Side-chain substitutions in a minibinder against Ig domain containing protein 7

The target is Ig domain containing protein 7 from Psoroptidia.

Target sequence: MIPVAEIVGGPNVFVRLGEPINLTCLITSSPEPPSFVFWYHNHRMINYDYQNSDQGQIHLQKSLDRSDTIFSRLMITKAKLDHSGNYTCSPSNAESTHTYVHVLQGQ

Starting binder sequence: MRHIEVELYDDGERRATLRAFIDDEDGRRSIRHAVVSILLDPNTQIQLPFDEERLDEIFRQADGDRSVDDDDELIAVLISALSPIIKRFFQ

Predicted starting complex, target first:
Amino acid sequence: MIPVAEIVGGPNVFVRLGEPINLTCLITSSPEPPSFVFWYHNHRMINYDYQNSDQGQIHLQKSLDRSDTIFSRLMITKAKLDHSGNYTCSPSNAESTHTYVHVLQGQ
Amino acid sequence: MRHIEVELYDDGERRATLRAFIDDEDGRRSIRHAVVSILLDPNTQIQLPFDEERLDEIFRQADGDRSVDDDDELIAVLISALSPIIKRFFQ
Repeated sequence: MIPVAEIVGGPNVFVRLGEPINLTCLITSSPEPPSFVFWYHNHRMINYDYQNSDQGQIHLQKSLDRSDTIFSRLMITKAKLDHSGNYTCSPSNAESTHTYVHVLQGQ
Repeated sequence: MRHIEVELYDDGERRATLRAFIDDEDGRRSIRHAVVSILLDPNTQIQLPFDEERLDEIFRQADGDRSVDDDDELIAVLISALSPIIKRFFQ
């Protein structure tokens, strides 16, 4: 039983400028849930920033369907161009996994 | 590196868990990073991570010190510094 992490929709995620970014890190084979899941953008930890809501919010959620499955969700309300880049999901109990987010300027 | 875990209650119910990750050096405890987990429902938590740089900012604003001589003092200063942020989610 080795927990495995995977970001849904990888290896590349495309989002329009100004629209939400929602990344889901699916952690399976994890009967003991991770104590925490860190997210990194371009190798820098995404911190809670009470002064800037553009940093995103992180939720940890148990699956209703599978008792050994946990979701970590990174939610950014409004995509900016500098939100492009590497996003890494790093659970306390599994190897990290990553995706690339591409914020597309319209038209 | 070790961690301390503190459960936080509001009106008799557990509403949050604070985890602080600590280096011990020459009898002093330094918090390297922290995670606050706020319980929304039995299956969902909001996680608020704070790296060392963010903690420095928070402790400076709270006029506190994140390097202290024992764990009880460390927990007290950490709760005091983070309490204003955490209470925003209890409303």

All structures and effects on binding described here are computed from a model's assessment of the interface, and none is measured.

The first step, Ile46Leu/Leu48Lys/Asp51Glu, makes predicted binding far weaker. In the starting design, these residues of binder strand 4 meet the target at Gln57 and His59, at Tyr48, and at Met45 and Asn47, respectively. The variant cannot be placed reliably on the target. A charge in place of leucine beside an aromatic ring may be costly, but the substitutions cannot be judged separately. The starting sequence remains the working design.

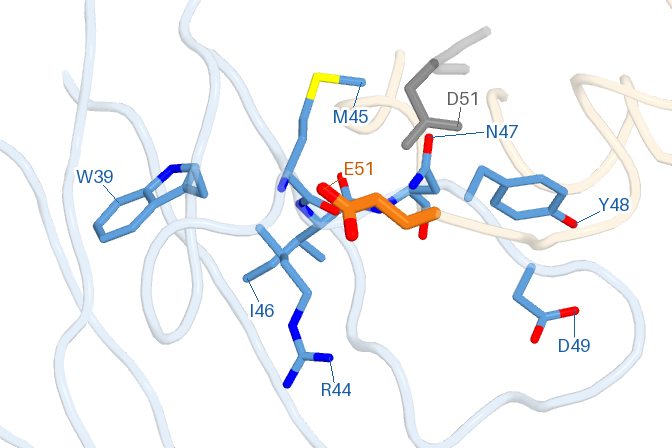
Asp51Glu overlaid on the earlier pose near target Met45 and Asn47, with the old side chain gray, the new one orange and target residues blue. Each close-up shows one of several predicted models, with close polar atoms joined by dashes; the description keeps to bonds found in a majority of the models.

Gln47Glu/Pro49Thr/Arg88Gln is also expected to be a far weaker binder and is dropped. Binder Gln47 ordinarily hydrogen-bonds to the backbone of target Val37, Pro49 rests on target Phe38, Asn47 and Ile58, and Arg88 in helix 2 lies against target Tyr50. Glutamate lacks glutamine's hydrogen-bond donor, which could matter, but with no dependable model of the complex the cause stays open.

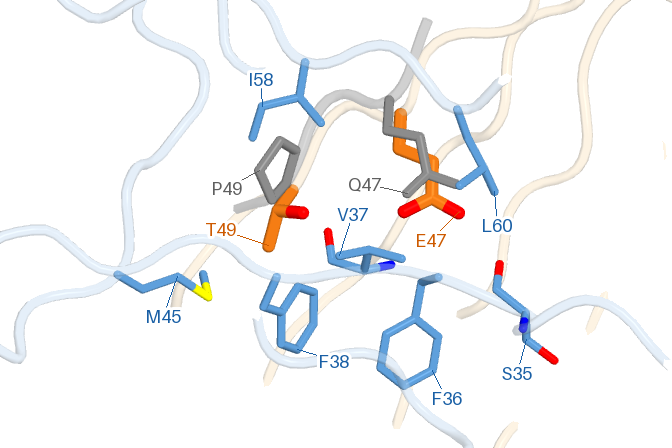
Gln47Glu and Pro49Thr overlaid on the earlier pose near target Phe36, Val37, Phe38 and Ile58.

Asp51Ser/Arg54Lys leaves predicted binding about the same and is not adopted. Serine preserves the hydrogen bonds to target Asn47, while lysine in helix 1 trades a salt bridge with target Asp49 for contact with that asparagine. The salt bridge therefore appears dispensable.

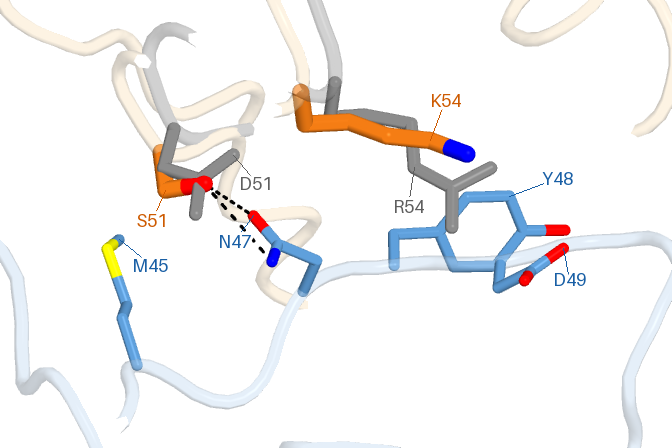
Asp51Ser and Arg54Lys beside target Met45, Asn47 and Asp49.

Arg19Asn, in strand 2, is predicted to improve binding and enters the working design. The shorter side chain leaves target Ser35 but stays on Phe36. Binder Gln47 gains a hydrogen bond to the backbone of target Ser35, and binder Pro49 now touches target Tyr48. Removing the long arginine may let strand 4 settle more closely.

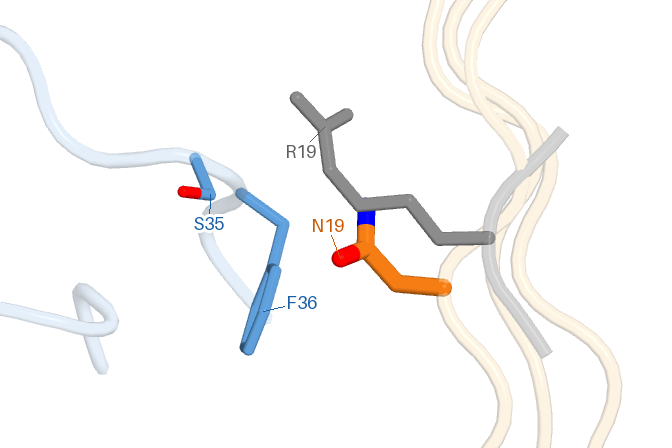
Arg19Asn beside target Ser35 and Phe36.

With Leu40Phe/Asn43Ser/Pro49Val, predicted binding is much weaker, and the working design stands. The phenylalanine in strand 3 finds no lasting partner, and the loop serine keeps the backbone bond to target Lys62. Valine gains target Met45 but gives up packing against Tyr48 and Ile58. A side chain branched close to the backbone, like the earlier threonine, may fit poorly at binder position 49, though neither is tested alone.

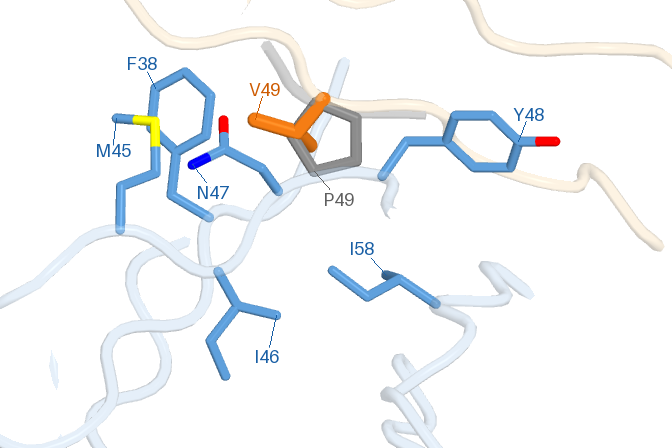
Pro49Val among target Phe38, Met45, Tyr48 and Ile58.

Glu5Lys/Gln45Met/Phe50Leu is computed to be unfavorable and is set aside. Binder position 5 in strand 1 still only grazes target Ser35, and position 45 keeps its backbone bond to target Leu60. Leucine still meets target Tyr48, but binder Pro49 shifts its packing from target Asn47 and Tyr48 to Met45. Losing the aromatic ring may alter how this stretch sits.

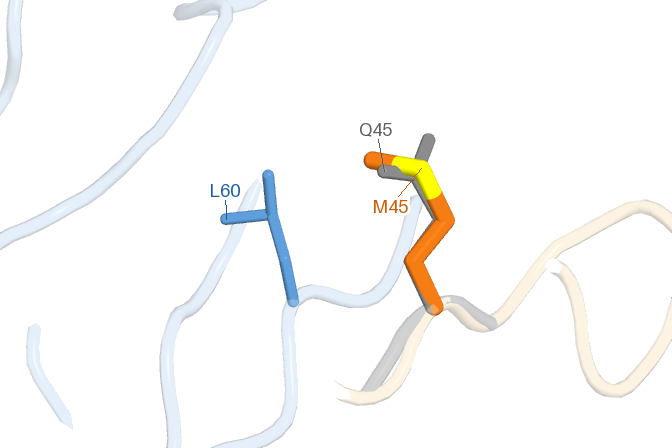
Gln45Met beside target Leu60.

Asn43Asp alone is predicted to impair binding and is not kept. Both residues lie against target Lys62 and pair with its backbone. An acid near a lysine might seem attractive, but no salt bridge appears, and the unchanged contacts do not explain the loss.

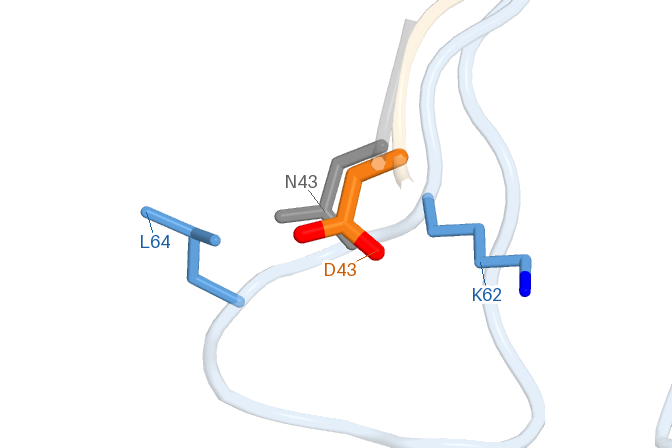
Asn43Asp near target Lys62 and Leu64.

Asn43Asp/Leu48Ala is likewise predicted to bind more weakly than the working design, which is retained. Alanine still touches target Tyr48, though it offers less nonpolar surface. Because the aspartate is unfavorable by itself in the model, alanine's share is uncertain.

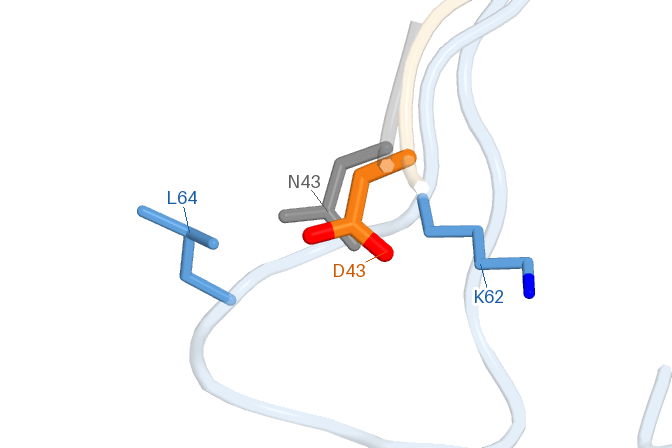
Asn43Asp in the paired variant, near target Lys62 and Leu64.

Arg54Asp is computed to be strongly unfavorable and is discarded. In the working design, this arginine only brushes target Asn47, Tyr48 and Tyr50. Aspartate forms a hydrogen bond to target Asn47, but binder Asp51 loses its backbone bond to that residue, and binder Pro49 and Arg88 lose their packing against target Tyr48 and Tyr50, respectively. The new acid may compete with binder Asp51 or repel nearby acids, so an added hydrogen bond need not be a net gain.

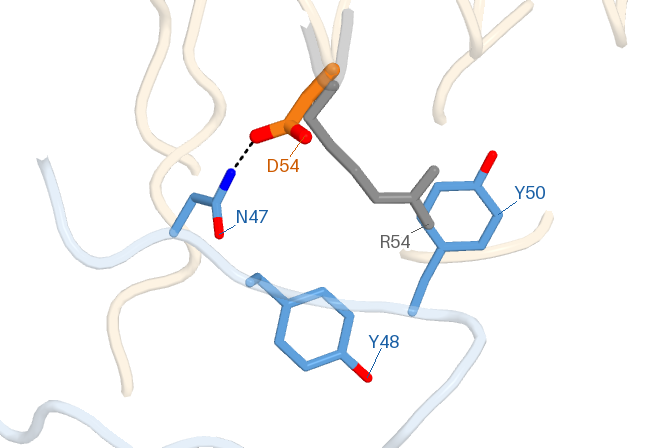
Arg54Asp near target Asn47, Tyr48 and Tyr50.

His33Arg/Asn43Asp/Pro49Ala is expected to be a stronger binder and becomes the working design. Arginine in strand 3 keeps histidine's contact with target Phe38 and reaches far enough to hydrogen-bond to Tyr40. Alanine packs less widely than proline but retains target Phe38 and the backbone bond to Tyr48. Since Asn43Asp alone is predicted to be harmful, the gain probably comes from one or both of its companions.

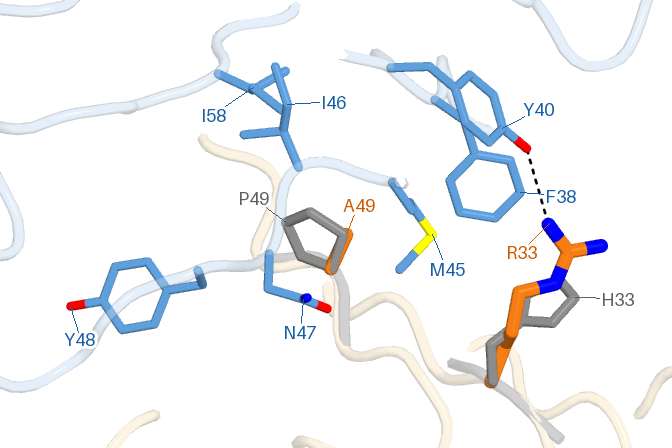
His33Arg and Pro49Ala near target Phe38, Tyr40 and Tyr48.

Predicted binding is weaker with Leu48Val/Phe50Met/Phe89Tyr, which is not carried forward. All of the original side chains lie against target Tyr48. Valine keeps that contact, methionine loses it, and the new tyrosine in helix 2 makes a hydrogen bond instead. This suggests that the target ring prefers ample nonpolar surroundings.

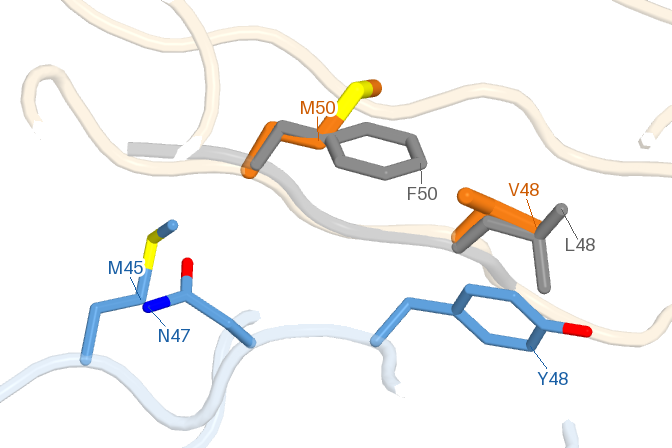
Leu48Val and Phe50Met near target Met45, Asn47 and Tyr48.

Ile46Val/Ala49Gln is predicted to bind more tightly, and both substitutions are kept. Valine holds target His59 but lets go of Gln57. Glutamine extends beyond target Phe38 to Met45, Ile46 and Ile58, and hydrogen-bonds to the backbone of target Trp39 and Ile46. Its amide seems well suited to polar backbone groups lying among nonpolar side chains. Meanwhile, binder Arg33 exchanges its bond to target Tyr40 for contact with Met45.

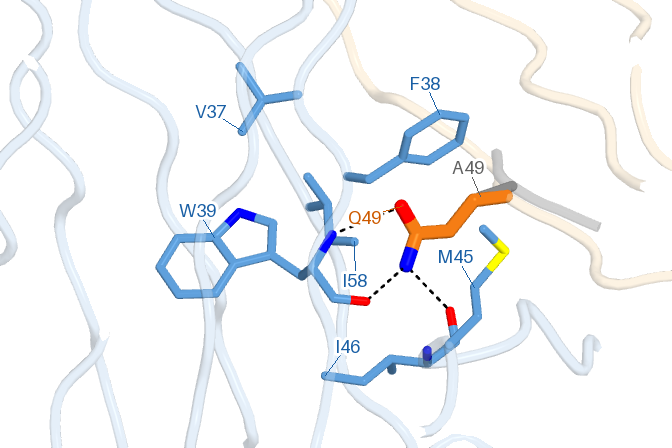
Ala49Gln among target Phe38, Trp39, Met45, Ile46 and Ile58.

The reversal Gln49Ala is predicted to impair binding, so glutamine stays. The bonds to the backbone of target Trp39 and Ile46 disappear, and the restored link from binder Arg33 to target Tyr40 evidently does not compensate. This step isolates glutamine's contribution.

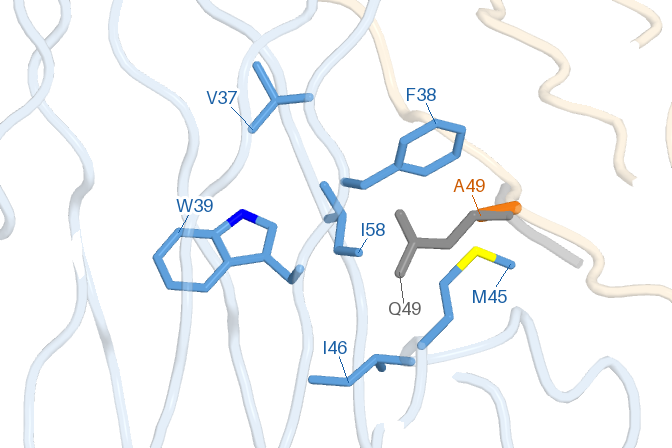
Gln49Ala among target Phe38, Trp39 and Ile46.

Leu48Asn/Ile85Leu is expected to be a much weaker binder and is dropped. Asparagine scarcely reaches target Tyr48, and the leucine in helix 2 rests on target Tyr50 rather than Tyr48. Binder Asp51 also loses packing against target Asn47. Stripping nonpolar cover from target Tyr48 is the likely cost.

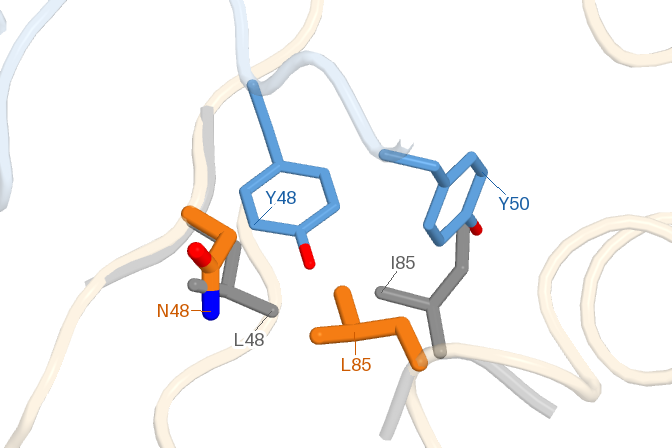
Leu48Asn and Ile85Leu beside target Tyr48 and Tyr50.

Asp51Thr is computed to be unfavorable, and aspartate remains. Threonine makes the same contacts with target Met45 and Asn47, but binder Gln49 no longer packs against target Ile46. Serine was tolerated in an earlier pair, so threonine's branched shape is a more plausible cause than the missing charge.

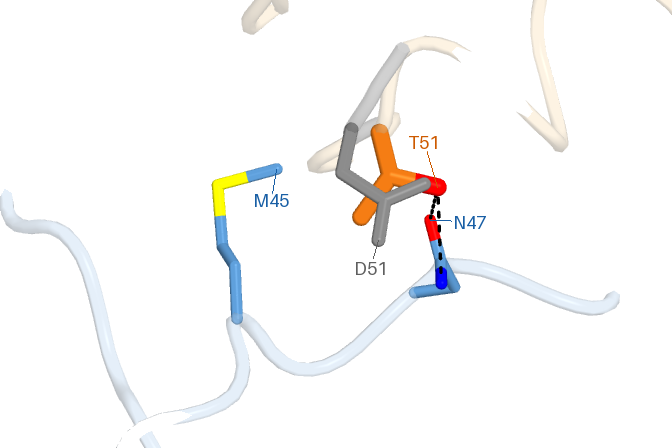
Asp51Thr beside target Met45 and Asn47.

Gln45Lys leaves predicted binding essentially unchanged and is not taken up. This strand 4 position bonds to target Leu60 backbone to backbone, which lysine does equally well.

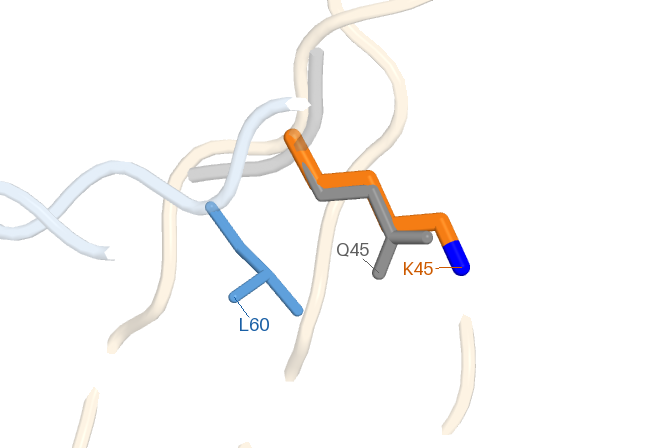
Gln45Lys beside target Leu60.

Val46Lys is predicted to bind far more weakly, so valine is retained. Valine lies against target His59, whereas the lysine variant has no trustworthy placement. A compact, nonpolar residue that favors strands probably supports this pairing better than a flexible, charged one.

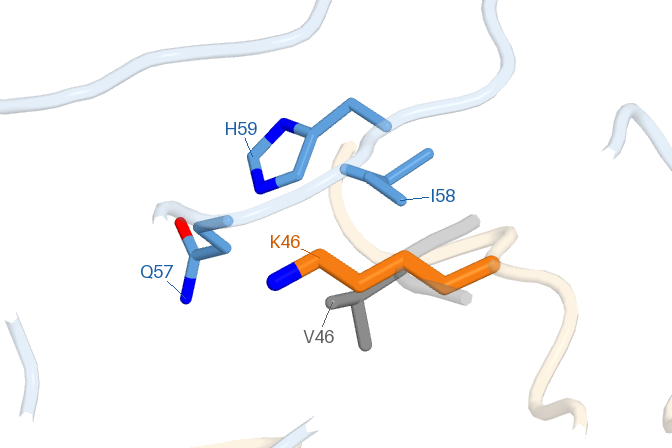
Val46Lys overlaid on the earlier pose near target Gln57, Ile58 and His59.

With Ser37Asn/Asp70Ser, predicted binding is stronger, and both join the working design. Binder position 37 in strand 3, previously just skimming target Ser35, now also skims Phe36 and Leu60. Binder position 70, in a loop, has no persistent target contact before or after. Such faint contacts do not account for the gain.

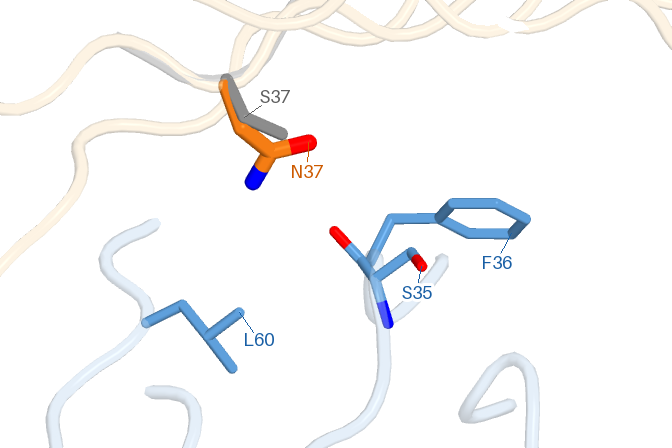
Ser37Asn near target Ser35, Phe36 and Leu60.

Val46Ile is computed to be roughly neutral, and valine stays. Isoleucine regains target Gln57 alongside His59, while binder Ile85 loses target Tyr50. Either branched nonpolar residue appears adequate here.

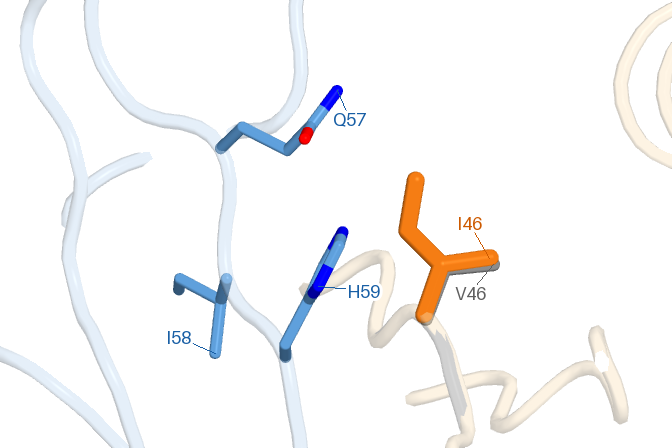
Val46Ile beside target Gln57, Ile58 and His59.

The best design overall carries Arg19Asn/His33Arg/Ser37Asn/Asn43Asp/Ile46Val/Pro49Gln/Asp70Ser. It is predicted to bind far more tightly than the starting design, with a confidently modelled interface.

Final binder sequence: MRHIEVELYDDGERRATLNAFIDDEDGRRSIRRAVVNILLDPDTQVQLQFDEERLDEIFRQADGDRSVDSDDELIAVLISALSPIIKRFFQ

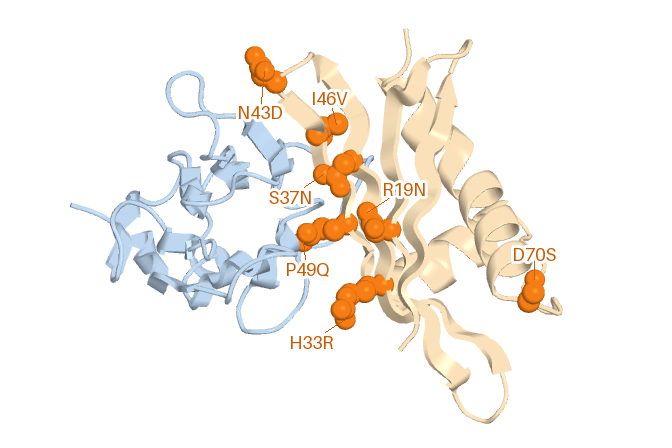
The final complex, with the target pale blue, the binder pale orange and side chains that differ from the start as orange spheres.

The predictions favor a binder whose strand 4 and preceding loop pair with the target backbone at Tyr48, Ile58, Leu60 and Lys62. Along that binder strand, they favor valine or isoleucine at 46, a glutamine at 49 that reaches the target backbone, and aspartate, or perhaps serine, at 51 to engage target Asn47. Binder Gln47 also bonds to the target backbone, though it is never varied alone, while position 45 accepts glutamine or lysine.

Around the strand, the models favor nonpolar cover for target Tyr48 from binder Leu48, Phe50 and Ile85. Target Phe36 and Phe38 are covered by binder Asn19, Phe21, Arg33 and Val35, with asparagine preferred over arginine at 19. The single substitutions argue against lysine at binder position 46, threonine at 51, and aspartate at 54 or 43, even though the best design carries the last of these. Less certainly, the combined steps argue against polar residues at 48, loss of the ring at 50, and valine or threonine at 49.